Fitting a nanobody to the helical face of a DUF982 protein

The surface this nanobody covers is a mostly helical patch on a DUF982 domain-containing protein from Mesorhizobium. Alanines and leucines give it a nonpolar character, with arginines, aspartates and the target's N-terminus close by. All structures and binding outcomes here are computed predictions, with no affinity measurements behind them.

Target sequence: MQDKRFDMPVSVALGRSGNTIYKVERVAQAADVLLNRWPAVTGKSHVAARRACLAVLDGIKEASVARAAFVKAAADADILREDDYGRG

Starting nanobody: DVQLQASGGGSVQAGGSLRLSCVASQNIERLLVLGWYRQVPGSQRERVALIFGDITEYAGSVEGRFTISRDNAKNSIYLQMNNLKPEDSAVYYCRARNDKSYWGQGTQVTVSS

Folding the sequences together gives this model.
């Protein structure tokens, strides 16, 4: 199975206090974050993001579909961090 | 790399049950998609069941009869097979995936009329 990568990373704030920034670059990494590192509160966009990642890993859809769904889920969970990319 | 060891196959009469087990060499919490496939000689492997987080999917021919589950503490994936039919006879393989795909060695299931 080919490594499925995002065309641009997505940065998310994780951890109990929200002070750990994860730079997500691959569909498998996004799936891991959704399944194992996500905040306790979930909703429809979280379910949609997990299904999109599965579809990409199965080779049915392009990585861009998973990226869009992941961004929406992260925004809905208020963990999306756009100002941290490139900060070094 | 992840190594998978499948077991639990055997011979049963139609209507019987078997429980397949697959033990992973690493923590299965890091393995994203877990599944069972089967293959009859001369055919391609077909997906029987998968589990991805709390999502499960089944082939139509086994839905309602087979149940996939996981036990993270034992690094194990299971397939409970009830009401077995001769058509279920095959070599059953467990699979785990993240960026890479890992396969077990297979376990033979034979269902007699």
């Amino acid at each position: 199975m080919q490594d499925k990568r995002f065309d641009m990373p997505v940065s998310v704030a994780l951890g109990r206090s929200g002070n750990t920034i994860y730079k997500v670059e691959r569909v498998a990494q996004a799936a891991d974050v959704l399944l194992n590192r996500w905040p306790a509160v979930t909703g429809k966009s979280h379910v949609a993001a997990r299904r999109a990642c599965l579809a990409v890993l199965d080779g049915i859809k392009e990585a861009s579909v998973a990226r869009a769904a992941f961004v929406k889920a992260a925004a809905d969970a208020d963990i999306l961090r756009e100002d941290d990319y490139g900060r070094g | 790399d992840v190594q998978l060891q499948a077991s639990g196959g055997g011979s049963v009469q139609a209507g019987g049950s078997l429980r397949l087990s697959c033990v992973a060499s690493q923590n299965i919490e890091r393995l994203l998609v877990l599944g069972w496939y089967r293959q009859v000689p001369g055919s391609q492997r077909e997906r029987v069941a998968l589990i991805f987080g709390d999502i499960t999917e089944y082939a139509g021919s086994v839905e309602g009869r087979f149940t996939i589950s996981r036990d993270n503490a034992k690094n194990s994936i299971y397939l409970q097979m009830n009401n077995l039919k001769p058509e279920d006879s095959a070599v059953y393989y467990c699979r785990a995936r993240n960026d890479k795909s890992y396969w077990g060695q297979g376990t033979q299931v034979t269902v007699s009329s």

Numbering runs sequentially along each chain and follows no antibody scheme. In the starting model, the binder's L32 and V33 in CDR1 and L50 and F52 in CDR2 cover the nonpolar patch, which includes target A28, A31, L35 and L54. Binder R47 and R97 form salt bridges with target D58, and binder D54 pairs with target R50. Each trial makes one mutation in the parent sequence, meaning the best design so far.

Trial 1 is I55→L in CDR2, and predicted affinity falls relative to the parent sequence. The isoleucine rests against target R51, whereas the leucine variant has no reliably modelled binding pose. The two side chains are the same size, so the position of the branch may matter in this background. I55 stays.

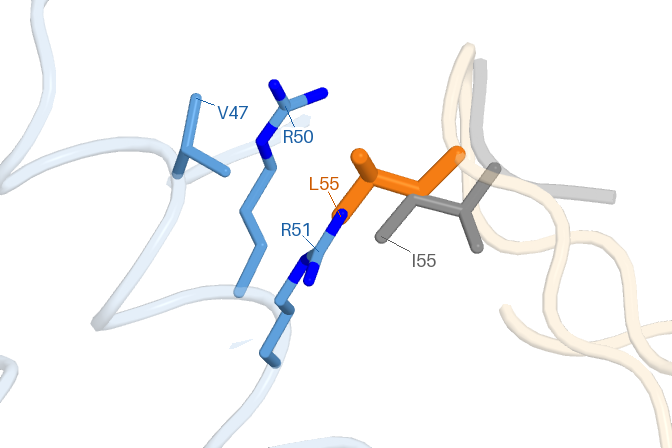
I55→L beside target V47, R50 and R51, with the old side chain in gray, the new one in orange and target residues in blue. Each close-up shows one of several predicted models, with close polar atoms joined by dashes; some don't hold up in repeat predictions, and the text doesn't count them.

Trial 2, L32→Y in CDR1, is predicted to be unfavorable for binding. Leucine lies against target A28, A31 and D32, and with tyrosine the complex becomes uncertain. A long, rigid ring may be too much for a spot so close to the helix. The parent sequence is unchanged.

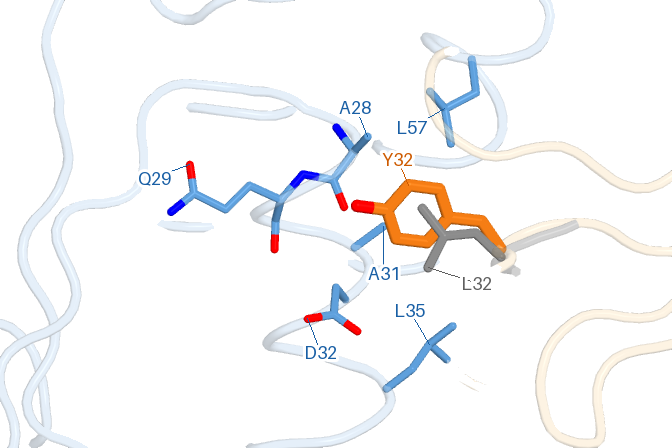
L32→Y laid onto the earlier design's pose, near target A28, A31, D32 and L35.

Trial 3 evaluates R97→P in CDR3, and the computed call is unfavorable. Arginine touches target M1 as well as pairing with target D58, while the proline variant finds no convincing placement. Proline removes both reach and charge and also constrains the backbone, any of which could contribute. R97 stays.

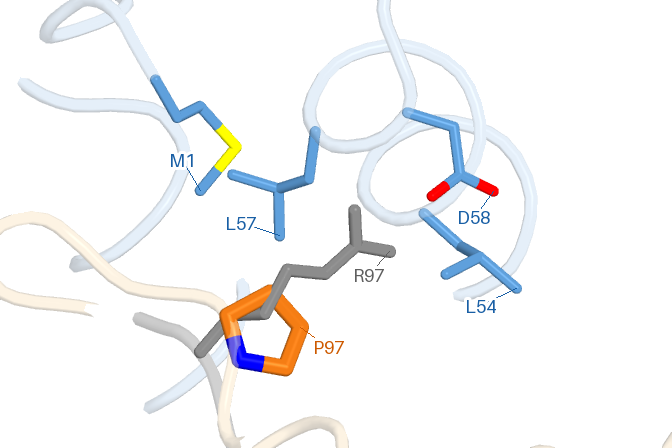
R97→P laid onto the earlier design's pose, with target M1, L54, L57 and D58.

For the R97→H variant in trial 4, predicted affinity stays about level. Histidine gives up the salt bridge and only grazes target L57 and D58. That this costs so little suggests that the charge pair at this position is dispensable. With no clear gain, the mutation is not carried forward.

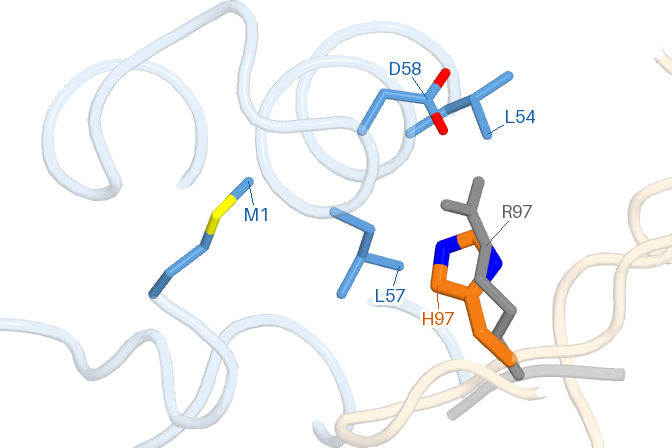
R97→H with target M1, L54, L57 and D58.

In trial 5, D54→G in CDR2 is unfavorable for modelled binding. Glycine cannot make the aspartate's salt bridge with target R50, and no dependable pose emerges. The lost charge pair is a likely cause, though a more flexible loop could also play a part. D54 is retained.

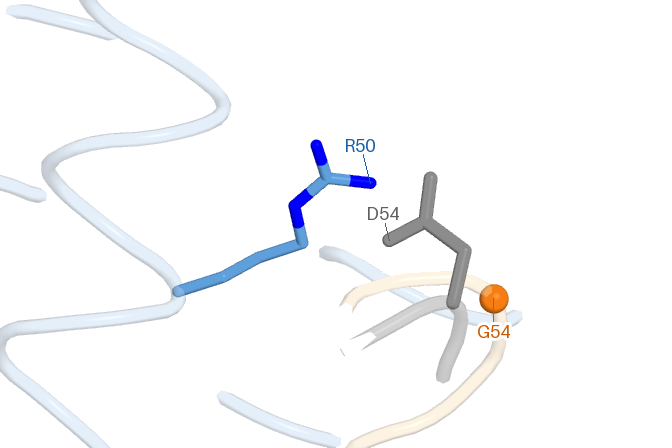
D54→G next to target R50.

Trial 6 tests F52→I in CDR2, and the prediction is unfavorable. The phenyl ring sits among target A31, L35, R50 and L54, but the isoleucine variant cannot be placed with confidence. A shorter side chain that branches at its beta carbon probably spans these residues poorly, and the mutation is dropped.

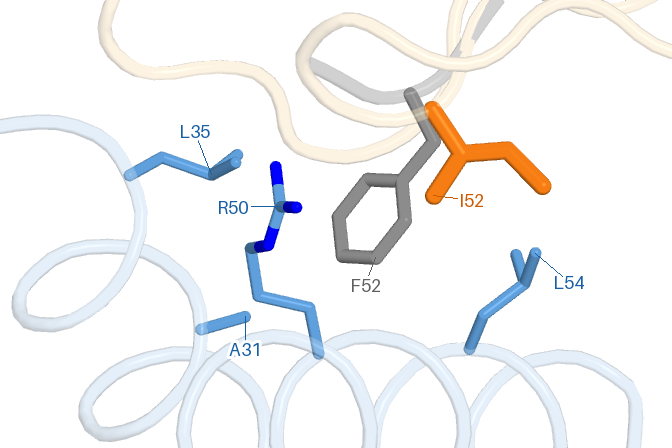
F52→I laid onto the earlier design's pose, among target A31, L35, R50 and L54.

With E57→Y in CDR2, trial 7, expected affinity falls. The glutamate only brushes target R51 and L54, so its contacts do little to explain why the variant lacks a settled pose. A negative charge near that arginine may help even without close contact. E57 stays.

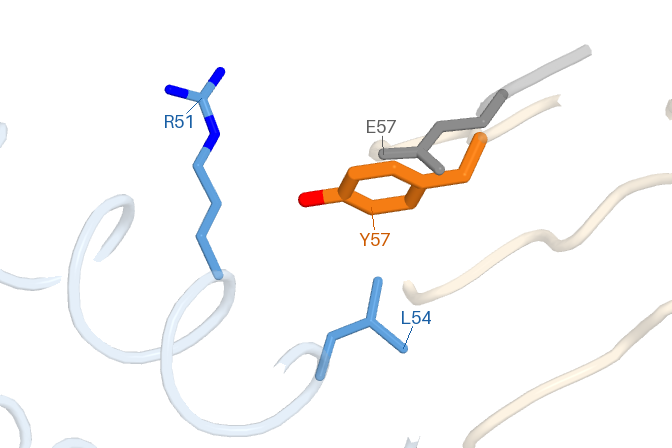
E57→Y beside target R51 and L54.

Trial 8, F52→Y, is predicted to be favorable for binding. Tyrosine keeps the ring's contacts with target A31, L35, R50 and L54 and adds a hydrogen bond to the backbone of A31. Elsewhere, binder L50 now meets target D58, and binder E57 settles against target L54. The gain may come from the new bond, the closer fit around it, or both. Y52 enters the parent sequence.

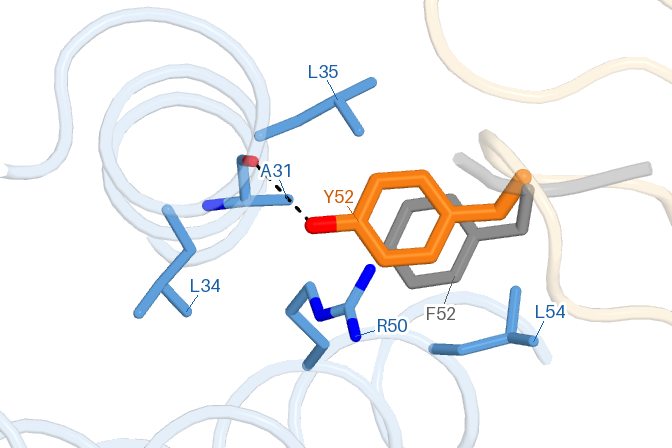
F52→Y among target A31, L34, L35, R50 and L54.

Trial 9 evaluates L32→Y on this new background, and the computed call is strongly unfavorable. Leucine here contacts target A28 and D32, and tyrosine again leaves the binding pose unresolved. A loss in both backgrounds supports the idea that the ring fits this spot poorly. L32 stays.

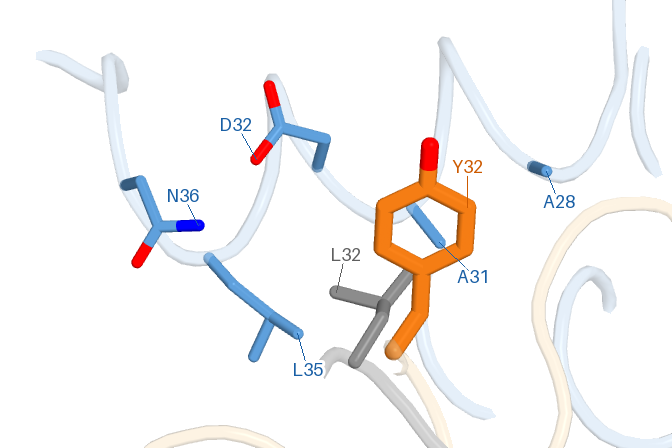
L32→Y near target A28, A31, D32, L35 and N36.

For I55→L in trial 10, predicted affinity stays about level with the parent sequence. Both isoleucine and leucine lie against target R50 and R51, presumably using the nonpolar stems of those arginines. The same mutation lost ground in trial 1, and the only difference is binder Y52, which may steady the loop enough to tolerate it. I55 is kept.

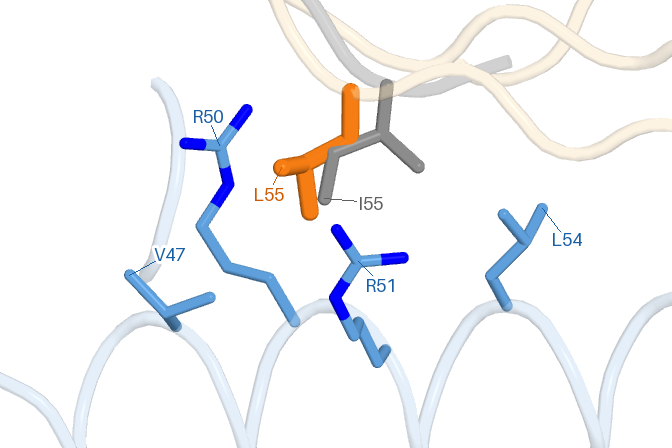
I55→L with target V47, R50, R51 and L54.

In trial 11, I55→V is strongly unfavorable for modelled binding. Valine is one carbon smaller than the isoleucine that touches target R50 and R51, and the variant has no trustworthy pose. Since leucine is tolerated in this background, reach may now count for more than branching. The mutation is discarded.

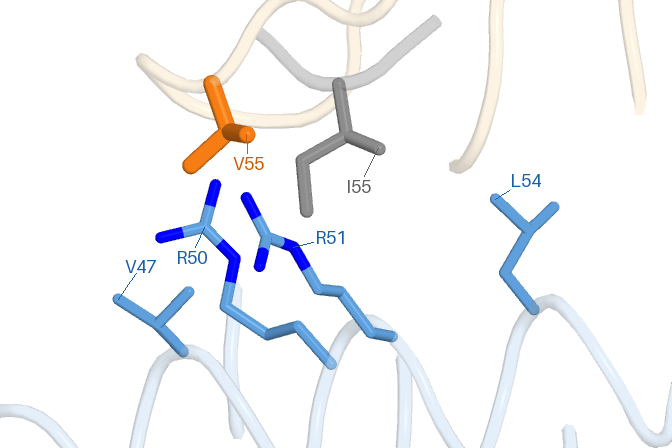
I55→V with target V47, R50, R51 and L54.

Trial 12 tests R97→F, and the prediction is strongly favorable. In the current parent sequence, arginine no longer pairs with target D58, and instead touches target L57 and hydrogen bonds to its backbone. Phenylalanine loses that bond but nestles among target M1, D3, A28 and L57. Binder V33 and L50 also gain contact with target M1, and binder R95 hydrogen bonds to that residue's backbone. The ring plausibly completes a nonpolar cluster around the target's N-terminus. F97 is carried forward with Y52.

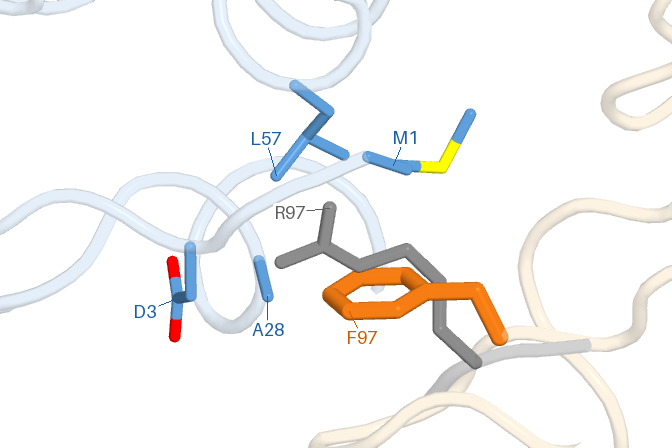
R97→F among target M1, D3, A28 and L57.

For the Y52→I variant in trial 13, expected affinity falls sharply. The mutation removes the ring that lies among target A31, L35, R50 and L54, along with its hydrogen bond, and no clear pose remains. Isoleucine has now lost to both aromatic residues here, which points to an unsuitable shape. Y52 stays.

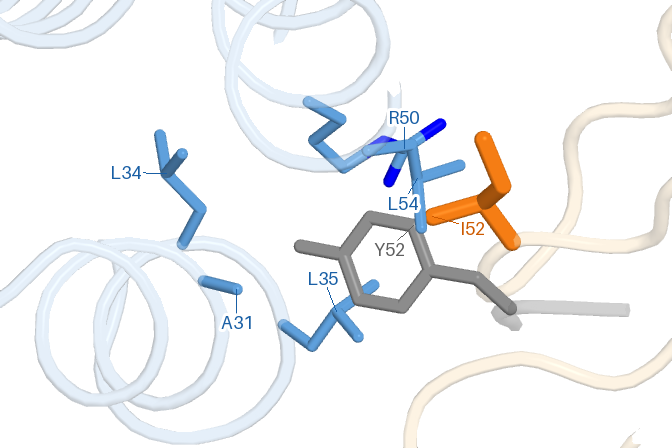
Y52→I among target A31, L34, L35, R50 and L54.

Trial 14, L50→M in CDR2, is predicted to be strongly unfavorable. Methionine touches target M1, L54 and D58 just as leucine does, so the contacts do not explain the loss. Reaching the same neighbors is no guarantee of an equally good fit. The parent sequence keeps L50.

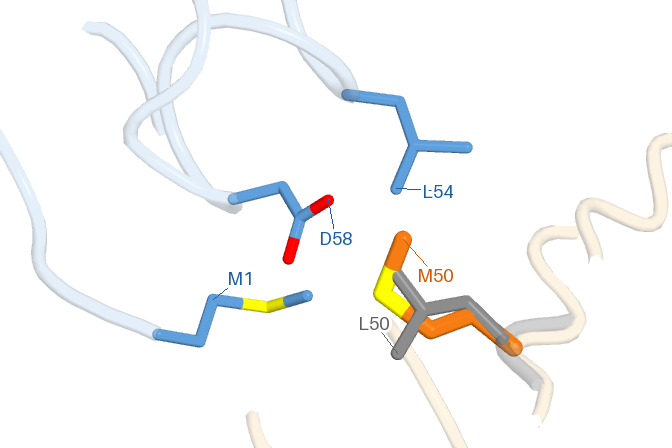
L50→M beside target M1, L54 and D58.

Trial 15 evaluates F97→P, and the computed call is strongly unfavorable. Phenylalanine contacts target M1, D3, A28 and L57, while the proline variant has no reliable placement. Proline's small ring probably cannot fill that space and, as in trial 3, may distort CDR3. It is not adopted.

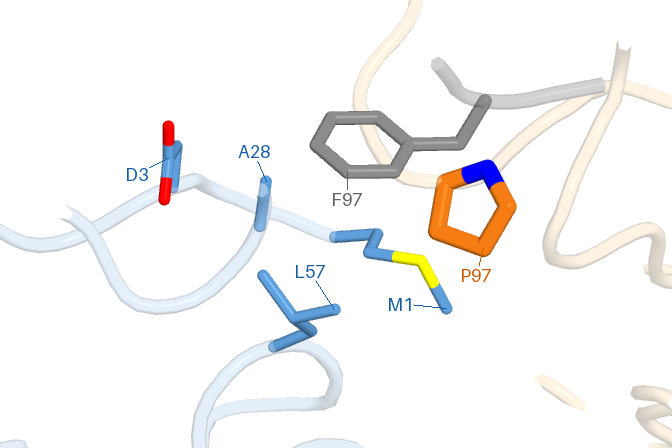
F97→P laid onto the earlier design's pose, with target M1, D3, A28 and L57.

With F97→M in trial 16, predicted affinity falls steeply. The ring's fit against target M1, D3, A28 and L57 gives way to an uncertain complex. Methionine is also nonpolar, so hydrophobicity alone seems insufficient, and the broad, flat shape of phenylalanine may be what counts. F97 remains.

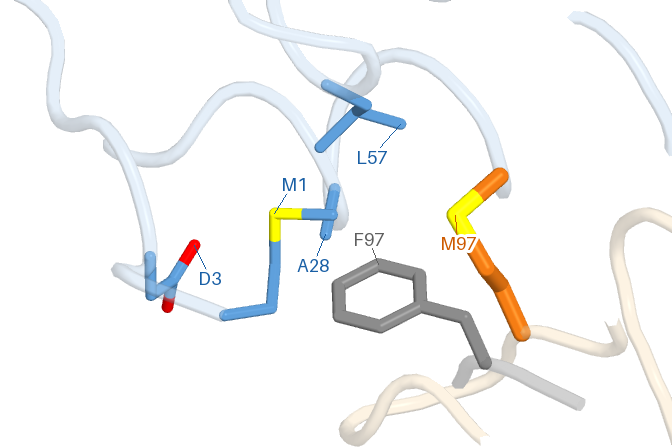
F97→M with target M1, D3, A28 and L57.

In trial 17, D99→Y in CDR3 is favorable for modelled binding. The aspartate began paired with target R26 and close to the like charge of target D3, but has no consistent partner in the current parent sequence. Tyrosine lies against target A28, Q29 and D32 and hydrogen bonds to that last residue. It appears to extend the interface, and removing a negative charge near target aspartates may also help. Y99 joins the parent sequence.

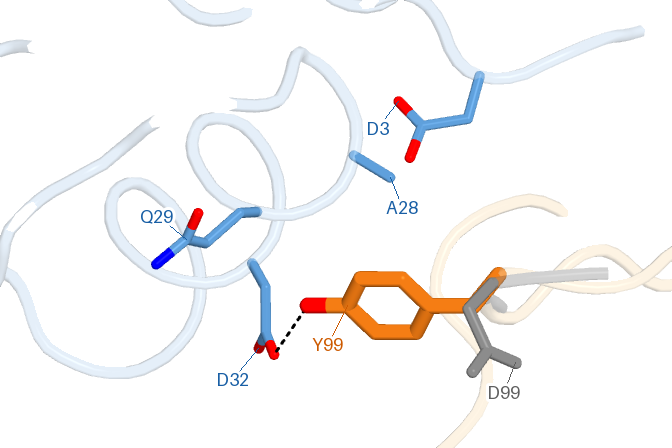
D99→Y near target D3, A28, Q29 and D32.

Trial 18 tests Y52→M, and the prediction is roughly neutral. Methionine keeps contact with target L35, R50 and L54 but loses both the packing and the hydrogen bond at target A31. In this background, then, neither the ring nor its hydroxyl seems essential, perhaps because a long, unbranched chain can reach where isoleucine cannot. Y52 is kept.

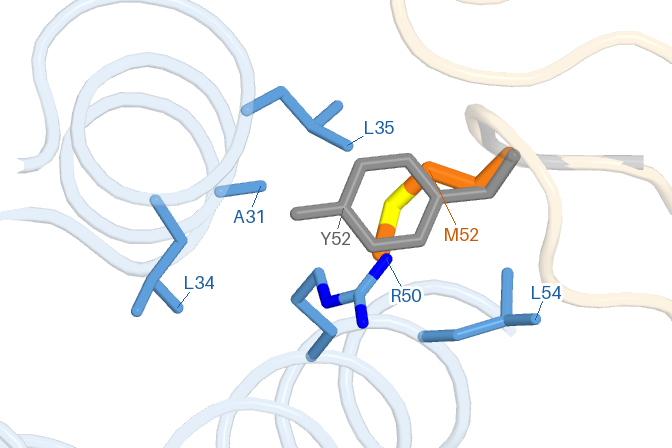
Y52→M among target A31, L34, L35, R50 and L54.

The best design overall is F52→Y + R97→F + D99→Y. It has a confidently modelled interface and is predicted to bind far better than the starting nanobody.

Final sequence: DVQLQASGGGSVQAGGSLRLSCVASQNIERLLVLGWYRQVPGSQRERVALIYGDITEYAGSVEGRFTISRDNAKNSIYLQMNNLKPEDSAVYYCRAFNYKSYWGQGTQVTVSS

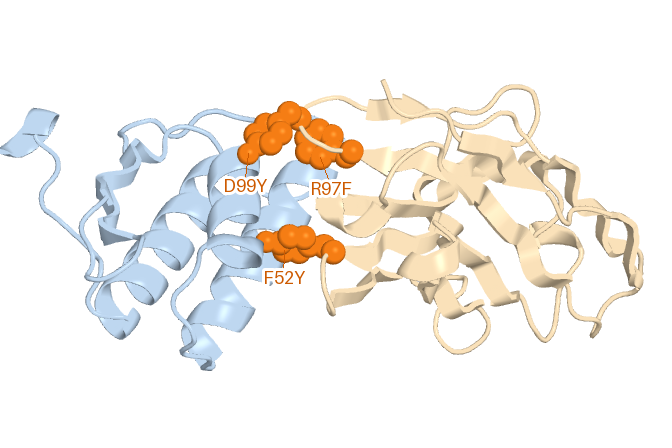
The whole final complex, with the target in pale blue, the binder in pale orange and the side chains that differ from the start as orange spheres.

The predictions favor a binder that covers this target's nonpolar patch with carefully shaped side chains. In CDR3, that means phenylalanine at 97 against target M1, A28 and L57, and tyrosine at 99 reaching target D32. Binder position 52 needs to reach target L35, R50 and L54, which tyrosine does well and methionine about matches in the final background. Leucines at binder 32 and 50 and isoleucine at 55 support the fit, with leucine tolerated at 55 once Y52 is present.

Around that core, the final model pairs binder R47 with target D58, binder D54 with target R50 and binder E57 with target R51, while binder R95 holds the backbone of target M1. The roles of binder R47 and R95 rest on contacts alone, since neither is mutated. On the binder, the predictions argue against trading the acids at 54 and 57 for glycine and tyrosine respectively, and against tyrosine at 32, methionine at 50, isoleucine at 52, valine at 55, and proline or methionine at 97.